Point mutations in an antibody Fv designed against a phage head-tail adaptor

The target is a phage head-tail adaptor from Actinomycetes: MASLGSMRTTIDLIQPTVVRDKAGFTTTRDEVKATVRAQIEVRHASSAWVNRAAYSKADVLFRIRSFPGLSVTTDMEISGPDGRYVIDAVEVIGRYVEILAHQITPEGR

The starting Fv is: VH: EVQLVESGGGLVQPGGSLRLSCAASGFTFSYYYMHWVRQAPGKGLEWVGWIEPGSGGTDYADSVKGRFTISADTSKNTAYLQMNSLRAEDTAVYYCAREDPAPDYWGQGTLVTVSS VL: DIQMTQSPSSLSASVGDRVTITCRASQDIRYFLAWYQQKPGKAPKLLIYSADDLESGVPSRFSGSGSGTDFTLTISSLQPEDFATYYCQQFYSEPLTFGQGTKVEIK

Predicted structure:
Amino acid sequence: MASLGSMRTTIDLIQPTVVRDKAGFTTTRDEVKATVRAQIEVRHASSAWVNRAAYSKADVLFRIRSFPGLSVTTDMEISGPDGRYVIDAVEVIGRYVEILAHQITPEGR
Amino acid sequence: EVQLVESGGGLVQPGGSLRLSCAASGFTFSYYYMHWVRQAPGKGLEWVGWIEPGSGGTDYADSVKGRFTISADTSKNTAYLQMNSLRAEDTAVYYCAREDPAPDYWGQGTLVTVSS
Amino acid sequence: DIQMTQSPSSLSASVGDRVTITCRASQDIRYFLAWYQQKPGKAPKLLIYSADDLESGVPSRFSGSGSGTDFTLTISSLQPEDFATYYCQQFYSEPLTFGQGTKVEIK
């Protein structure tokens, strides 16, 4: 029997960057800031979810260990096994960084 | 099903060494932090340390730091606790446990007795 | 280090009783609190994680509450198999620390 709404996987923390060429055209380049092991919890009513600013918006919680030298921000995105996620909120709590996110482009299988 | 099996416990003299093993099955071993927790006879639980098997990262309780080393062999789905410079106060049942997000599955434990 | 203090250290109860065990952390640990049951000669068994989330397969008579520094484990109607020692444990920061335990005995 699986844990209630949780699993573990590897994710990429991605910084999209707008770059411009000599002709003035812009593109978006993804910079992988880190690849980390994350616990994933599906949205549910619990202490981990209630009273968070992004509670009603987010689909999932990614929990990673605190990592010196990495600051996770809401302008970053997450690439995971089921696709790409927009970060709605970030909270550093004890030994963890908790990331509330919602999926934007599901990678079908 | 998730299974953790500790082995390697036994009787050892003060100053001696012993290596414990924790064989894991039923889950993707490299995805989970693994903990060692000990319990002296008739006493409560004391955290010893953890390992992240994929990276080899570790952390230890102050009481064992410098004497104990946690390692893992991901090809064998096994975590290890190398105990050196053993003292009488290290006498305990040693458990390994998987973390998700707290230690959720525990092995049966293996007894280490440090006595002259 | 975060010190975890359980109360009471032991209690006697009858089948059907409501049992309450408390756990206090020496600093704010948010919801990073787990409860374990341990029977003699056995490994601890996780009951509650993240203060109030019931582990799969654990009977619904067990519940957890609290956040910050004050936490409670409740058994709504004690059953014969519930006579055991209960531990709280914080997983907010290293070193991971446990309460001293609460022994629940048959009256």
């Amino acid at each position: 029997m699986a844990s209630l709404g949780s699993m573990r996987t590897t994710i990429d923390l991605i910084q999209p960057t707008v770059v411009r060429d000599k002709a003035g055209f812009t593109t978006t380049r993804d910079e992988v800031k880190a690849t980390v092991r994350a616990q994933i919890e599906v949205r549910h009513a619990s202490s981990a979810w209630v009273n968070r600013a992004a509670y009603s918006k987010a689909d999932v919680l990614f929990r990673i260990r605190s990592f010196p030298g990495l600051s996770v921000t809401t302008d970053m995105e997450i690439s995971g096994p089921d696709g790409r996620y927009v970060i709605d909120a970030v909270e550093v709590i004890g030994r963890y960084v908790e990331i509330l996110a919602h999926q934007i482009t599901p990678e079908g299988r | 099903e998730v299974q953790l099996v500790e082995s390697g416990g036994g009787l050892v003299q003060p100053g001696g060494s012993l290596r414990l093993s924790c064989a894991a099955s039923g889950f993707t071993f490299s995805y989970y932090y693994m903990h060692w927790v000990r319990q002296a006879p008739g006493k409560g639980l004391e955290w010893v340390g953890w390992i992240e098997p994929g990276s080899g990262g570790t952390d230890y309780a102050d009481s064992v730091k410098g004497r104990f080393t946690i390692s893992a062999d991901t090809s064998k789905n096994t975590a290890y606790l190398q105990m050196n410079s053993l003292r009488a106060e290290d006498t305990a049942v040693y458990y390994c446990a998987r973390e998700d997000p707290a230690p959720d599955y525990w092995g049966q434990g293996t007894l280490v007795t440090v006595s002259s | 280090d975060i010190q975890m203090t359980q109360s009471p250290s032991s209690l006697s109860a009858s089948v059907g009783d409501r049992v309450t065990i408390t756990c206090r952390a020496s600093q704010d640990i948010r919801y990073f609190l787990a409860w374990y049951q341990q029977k003699p000669g056995k490994a601890p068994k996780l009951l509650i994680y993240s203060a109030d989330d019931l582990e799969s397969g654990v009977p619904s008579r067990f519940s957890g509450s609290g956040s910050g520094t004050d936490f409670t484990l409740t058994i709504s109607s004690l059953q014969p198999e519930d006579f055991a020692t209960y531990y709280c444990q914080q997983f907010y920061s290293e070193p991971l620390t446990f309460g001293q335990g609460t022994k629940v005995e048959i009256k």

The site lies mainly on β-strands and adjoining loops. It is rich in arginine, with Arg8, Arg37, Arg63, Arg65 and Arg95 alongside Gln39, Ile93 and Tyr96. Binder residues carry the prefix VH or VL, and residues without a prefix belong to the target. Numbering is sequential along each chain rather than by an antibody scheme. All structures and effects on binding are computed, and none has been tested by experiment. Each mutant is compared with its parent, the best design up to that point.

VL R30M, in CDR-L1, is expected to reduce affinity sharply. In the parent, VL Arg30 forms a salt bridge with Glu91 and rests against Ile93, although it also lies near the like charge of Arg52. The mutant cannot be placed reliably on the target. Methionine removes both the attraction and the repulsion, and the attraction may be the more important.

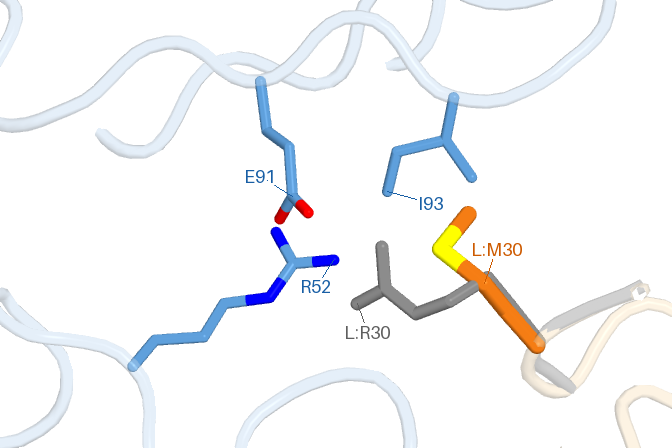
VL R30M laid onto the parent's pose near Arg52, Glu91 and Ile93, with the old side chain gray, the new one orange and target residues blue. Here and below, any dashes link polar atoms that lie close in one sampled model; the description keeps to bonds found in a majority of the models.

VL E94Y, in CDR-L3, is predicted to destabilize the complex. VL Glu94 pairs with Arg65 and Arg95, whereas the mutant has no dependable binding geometry. Tyrosine can stack against arginine but cannot balance its charge, so the missing salt bridges are a likely cause.

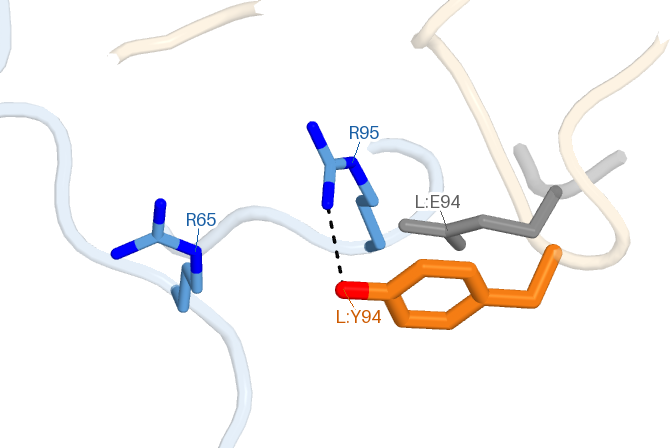
VL E94Y with Arg65 and Arg95.

With VL R30Y, a large drop in affinity is expected. The model leaves the mutant's position on the target uncertain. An aromatic ring could in principle cover Ile93, but like methionine it cannot form the salt bridge to Glu91. Both substitutions suggest that hydrophobic surface is a poor substitute for arginine in this parent.

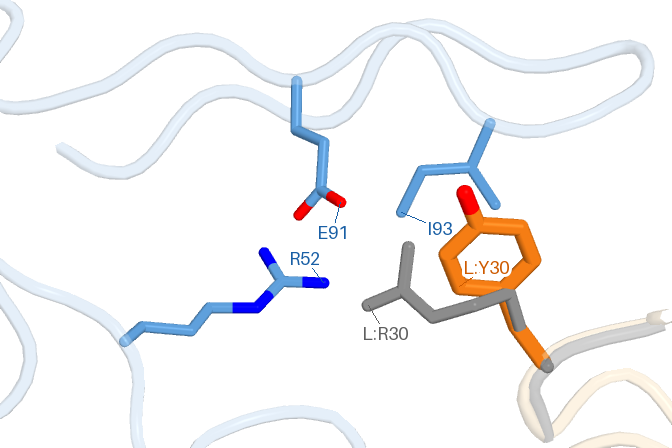
VL R30Y laid onto the parent's pose, with Arg52, Glu91 and Ile93.

VL F91I, in CDR-L3, is expected to enhance affinity, and the mutant becomes the parent. The phenylalanine ring lies against Tyr96, whereas VL Ile91 reaches that residue through a backbone hydrogen bond. The Fv shifts, and VL Tyr31 exchanges its hydrogen bond to Arg52 for one to Arg63. VH Tyr31 leaves Arg8, and VH Glu99 loses its hydrogen bond to Tyr96. The smaller side chain may allow a better overall fit, although no single contact accounts for the gain.

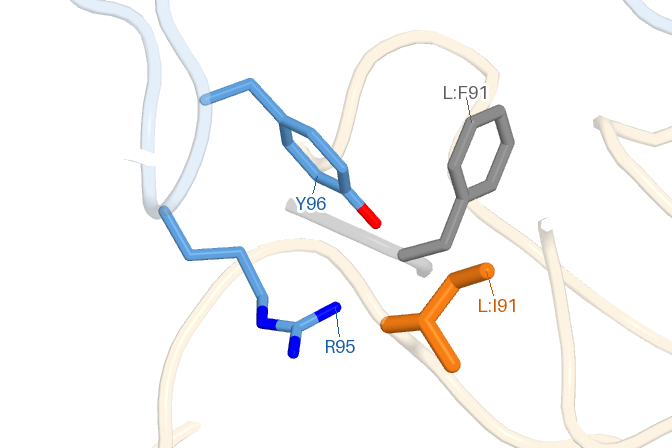
VL F91I with Arg95 and Tyr96.

VH E99Q, in CDR-H3, is predicted to destabilize the complex severely. VH Glu99 lies against Arg65 and forms salt bridges with it and with Arg95. No trustworthy arrangement emerges for the mutant. Because glutamine has nearly the same size and shape as glutamate, the result points to the negative charge as the important property.

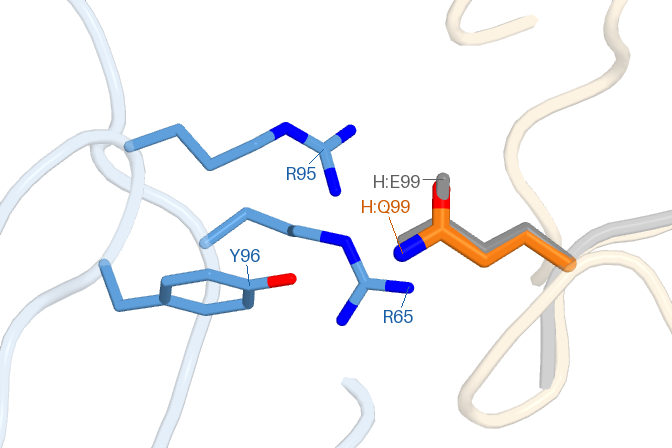
VH E99Q laid onto the parent's pose, with Arg65, Arg95 and Tyr96.

The CDR-L1 mutation VL F32W is expected to reduce affinity. VL Phe32 contacts Arg63 and Tyr96, and tryptophan additionally reaches Ile93 and Glu98, but the Fv moves. VH Ser30 gains a backbone hydrogen bond to Arg65, and VH Tyr33 meets Arg95 and Tyr96. These gains appear not to repay the loss of the salt bridge from VH Glu99 to Arg65, the contact of VL Arg30 with Ile93, and the backbone hydrogen bond from VL Ile91 to Tyr96.

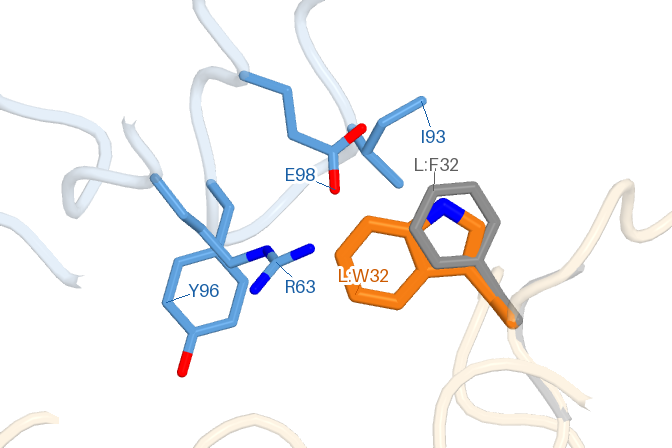
VL F32W with the parent laid onto the mutant's pose, showing Arg63, Ile93, Tyr96 and Glu98.

For VL L96W, in CDR-L3, the prediction is a much less stable complex. VL Leu96 sits against Arg95, which is also the partner of VH Glu99 and VL Glu94. The mutant's binding mode is unresolved, but a bulky indole could plausibly crowd this cluster of charge pairs.

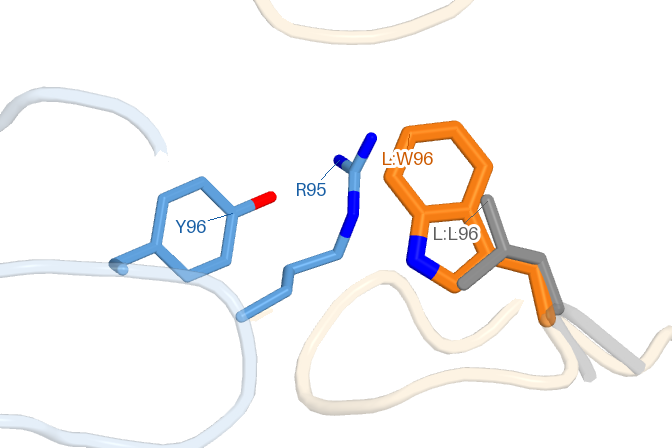
VL L96W laid onto the parent's pose, with Arg95 and Tyr96.

VL Y92F, in CDR-L3, is expected to leave affinity essentially unchanged, and the parent is kept. Either ring covers Ile93 and Gly94, and the main-chain hydrogen bond with the backbone of Arg95 persists. The hydroxyl group therefore seems dispensable.

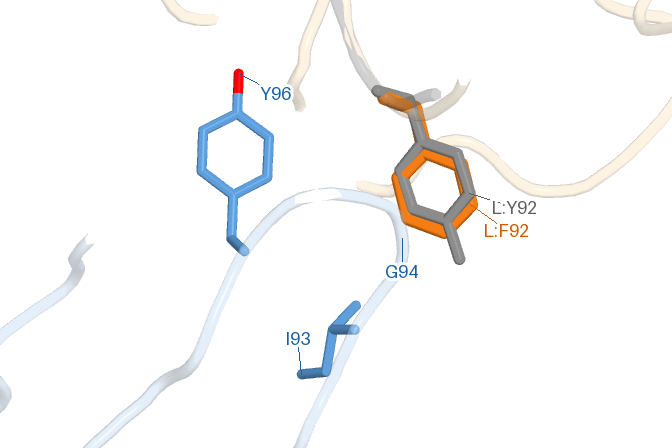
VL Y92F with Ile93, Gly94 and Tyr96.

VH D100H, in CDR-H3, is expected to reduce affinity greatly. In the parent, VH Asp100 forms salt bridges with Arg8 and Arg37, and also engages Arg8 through packing and a backbone hydrogen bond. The mutant yields no reliable model of the complex. Histidine is larger and mostly neutral, so it is probably ill suited to a position between arginines.

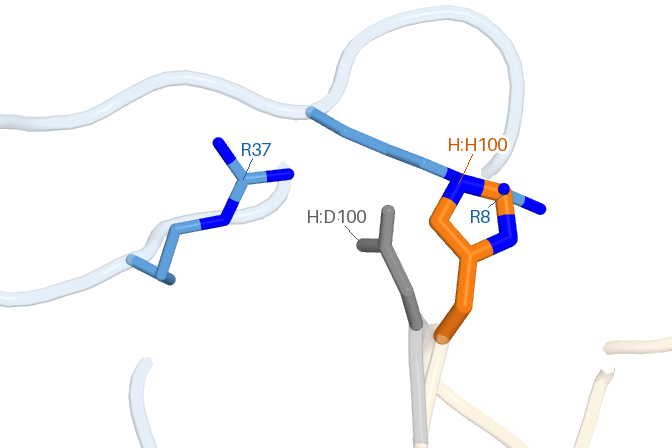
VH D100H laid onto the parent's pose, with Arg8 and Arg37.

With VH E99Y, the complex is predicted to be strongly destabilized. Tyrosine cannot reproduce the salt bridges to Arg65 and Arg95, and where the Fv would sit is unclear. An aromatic ring and a closely matched amide both fare badly here, which supports a need for the carboxylate.

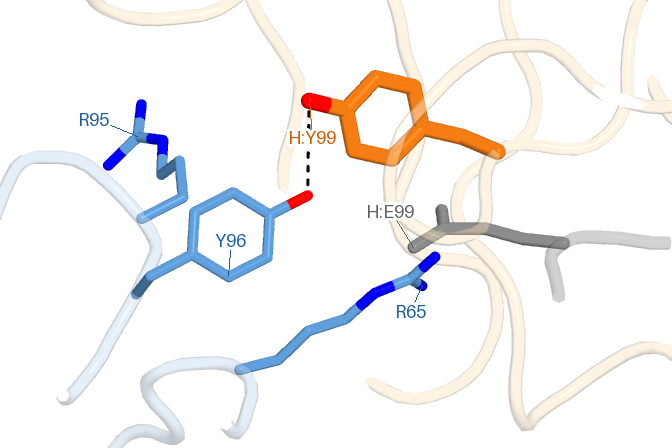
VH E99Y with Arg65, Arg95 and Tyr96.

VL E94L is expected to reduce affinity by a wide margin. In the current parent, VL Glu94 lies along Arg95 and forms a salt bridge with it, whereas leucine only grazes it. VH Tyr32 gains a hydrogen bond to Arg37 and VL Ile91 a backbone hydrogen bond to Arg95, while VH Tyr31 loses contact with Arg37. As with tyrosine at this position, the missing charge is the simplest explanation.

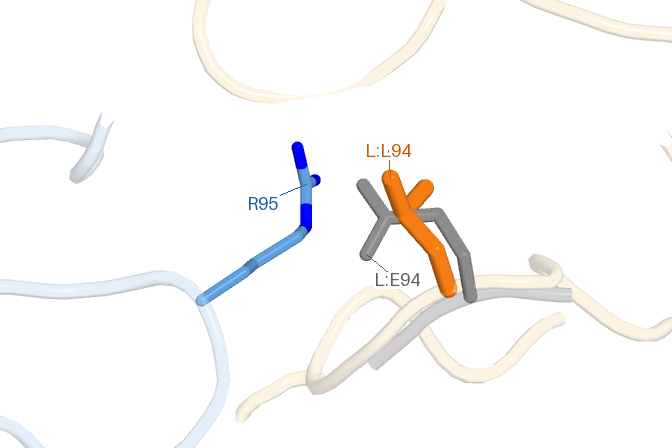
VL E94L with Arg95.

VH P101F, in CDR-H3, is predicted to stabilize the complex and is carried forward with VL F91I. Proline contacts only Arg8 and Gln39. Phenylalanine keeps these and extends to Arg37, Ala38, Arg63, Ile64 and Tyr96. VL Asp53 gains a hydrogen bond to Gln39 and VL Ile91 a backbone hydrogen bond to Arg95, although VH Asp100 loses its salt bridge with Arg8. The ring probably fills space that proline leaves open, where the aliphatic stems and flat guanidinium groups of arginines offer good packing surfaces.

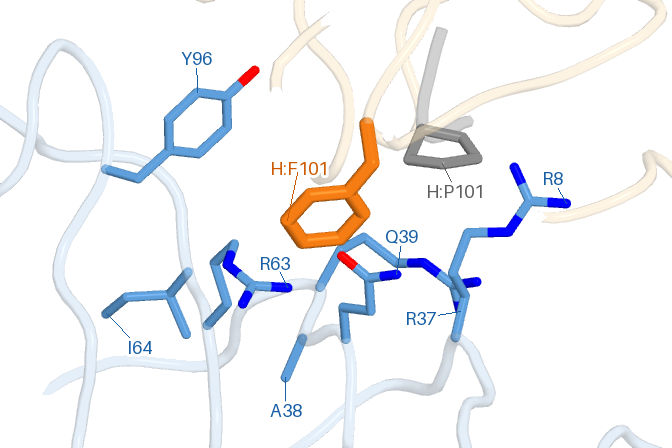
VH P101F with Arg8, Arg37, Ala38, Gln39, Arg63, Ile64 and Tyr96.

VH Y33F, in CDR-H1, has little predicted effect on stability and is not retained. Both rings lie against Arg65, and phenylalanine also meets Phe67. Hydrogen bonds appear from VL Tyr49 to Arg8 and from VL Asp53 to Ser6, yet the added contacts bring no evident benefit.

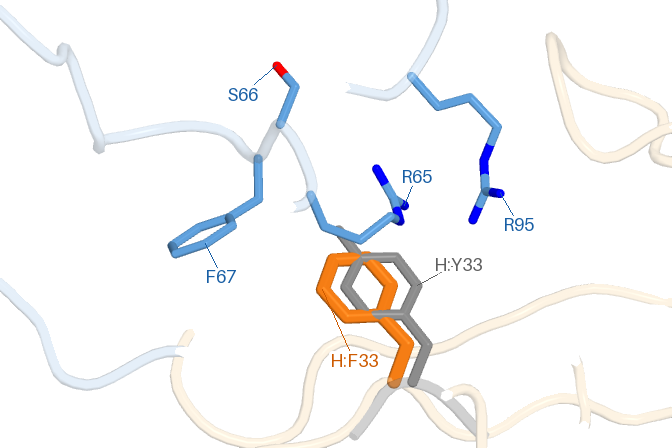
VH Y33F with Arg65, Ser66, Phe67 and Arg95.

For VL D53G, in CDR-L2, expected affinity stays about the same, so the parent stands. The hydrogen bond to Gln39 disappears, and glycine merely brushes Ser6. Elsewhere, VH Glu99 gains a hydrogen bond to Tyr96 and VL Tyr49 settles against Gln39, while VH Tyr31 leaves Thr10 and backbone hydrogen bonds from VL Ile91 to Tyr96 and VL Tyr92 to Arg95 are lost. These changes may roughly cancel.

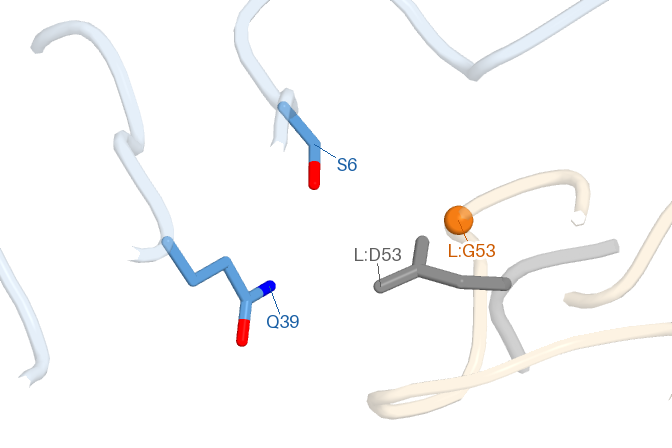
VL D53G with Ser6 and Gln39.

VH Y33L is expected to enhance affinity and is incorporated into the parent. Leucine rests against Arg65 just as tyrosine does, so the contacts do not explain the improvement. Since phenylalanine makes little difference, the smaller, branched shape is a more plausible cause than removal of the hydroxyl group.

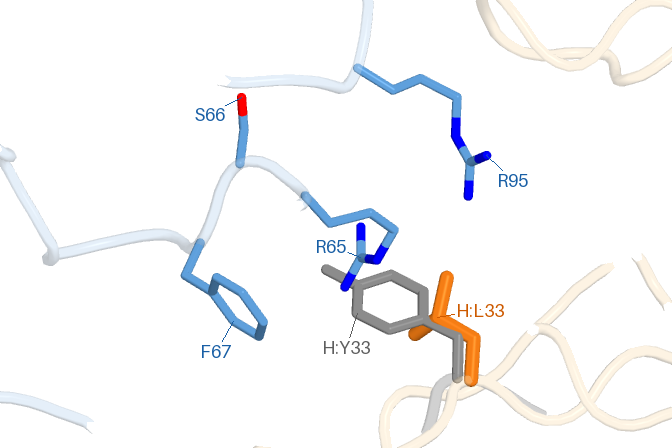
VH Y33L with Arg65, Ser66, Phe67 and Arg95.

VL F32L is predicted to leave the complex about as stable as before and is not adopted. Leucine keeps the contact with Tyr96 and trades Arg63 for Ile93. VL Tyr31 also reaches Ile93, VH Glu99 gains a hydrogen bond to Tyr96, and VL Ile91 meets Tyr96 through packing in place of its backbone hydrogen bond. Taken with the tryptophan mutant, this suggests that the position tolerates a smaller hydrophobic residue better than a larger one.

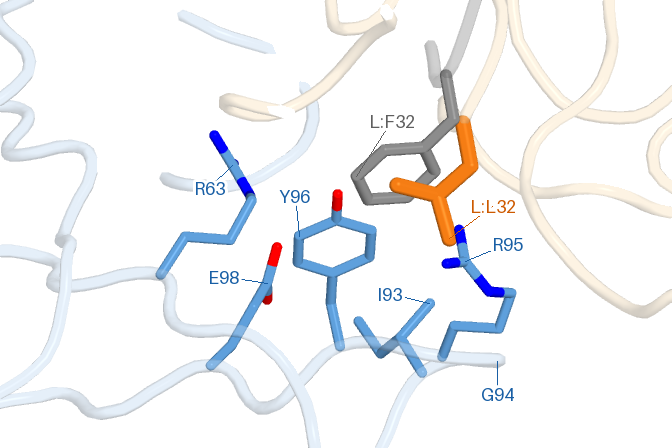
VL F32L with Arg63, Ile93, Gly94, Arg95, Tyr96 and Glu98.

With VH Y31N, in CDR-H1, no appreciable change in affinity is expected, and the parent remains. Tyrosine spreads over Thr10, Thr35 and Arg37, whereas asparagine makes only glancing contact with Arg37. This packing apparently contributes little.

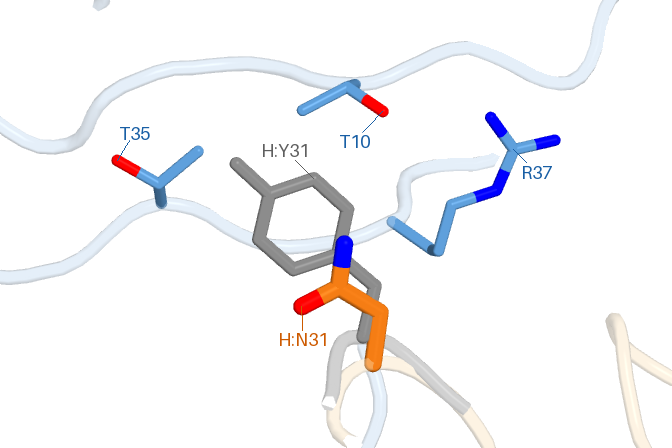
VH Y31N with Thr10, Thr35 and Arg37.

The best design combines VL F91I, VH P101F and VH Y33L, and is predicted to form a far more stable complex than the starting Fv: VH: EVQLVESGGGLVQPGGSLRLSCAASGFTFSYYLMHWVRQAPGKGLEWVGWIEPGSGGTDYADSVKGRFTISADTSKNTAYLQMNSLRAEDTAVYYCAREDFAPDYWGQGTLVTVSS VL: DIQMTQSPSSLSASVGDRVTITCRASQDIRYFLAWYQQKPGKAPKLLIYSADDLESGVPSRFSGSGSGTDFTLTISSLQPEDFATYYCQQIYSEPLTFGQGTKVEIK

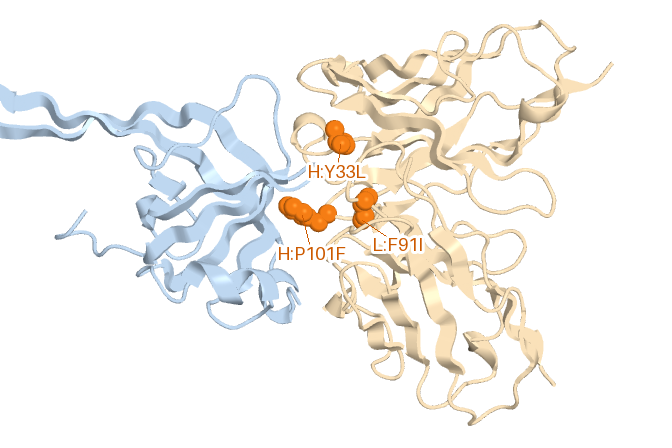
The final complex, with the target pale blue, the binder pale orange and side chains that differ from the start as orange spheres.

The predictions favor a binder that meets this target's arginines with carboxylates. In the final model, VH Glu99 and VL Glu94 pair with Arg95 and VH Asp100 with Arg37, and every replacement tried at these positions is expected to reduce affinity. VH Glu52 and VL Glu55 add salt bridges to Arg65 and Arg8, respectively, although no mutant tests them. Arginine is nevertheless preferred to methionine or tyrosine at VL position 30. That comparison rests on the starting design, whose salt bridge to Glu91 is absent from the final model.

Among these charges, the predictions favor hydrophobic side chains of suitable size: phenylalanine at VH position 101 to span the strands around Gln39 and Arg63, isoleucine at VL position 91 beside Tyr96, and leucine at VH position 33 against Arg65. Either tyrosine or phenylalanine serves at VL position 92, and either phenylalanine or leucine at VL position 32, while VH Tyr31 and VL Asp53 appear less critical. The changes to avoid are removing the acidic groups that face Arg95 and Arg37, making VL position 30 hydrophobic, and introducing tryptophan at VL position 32 or 96.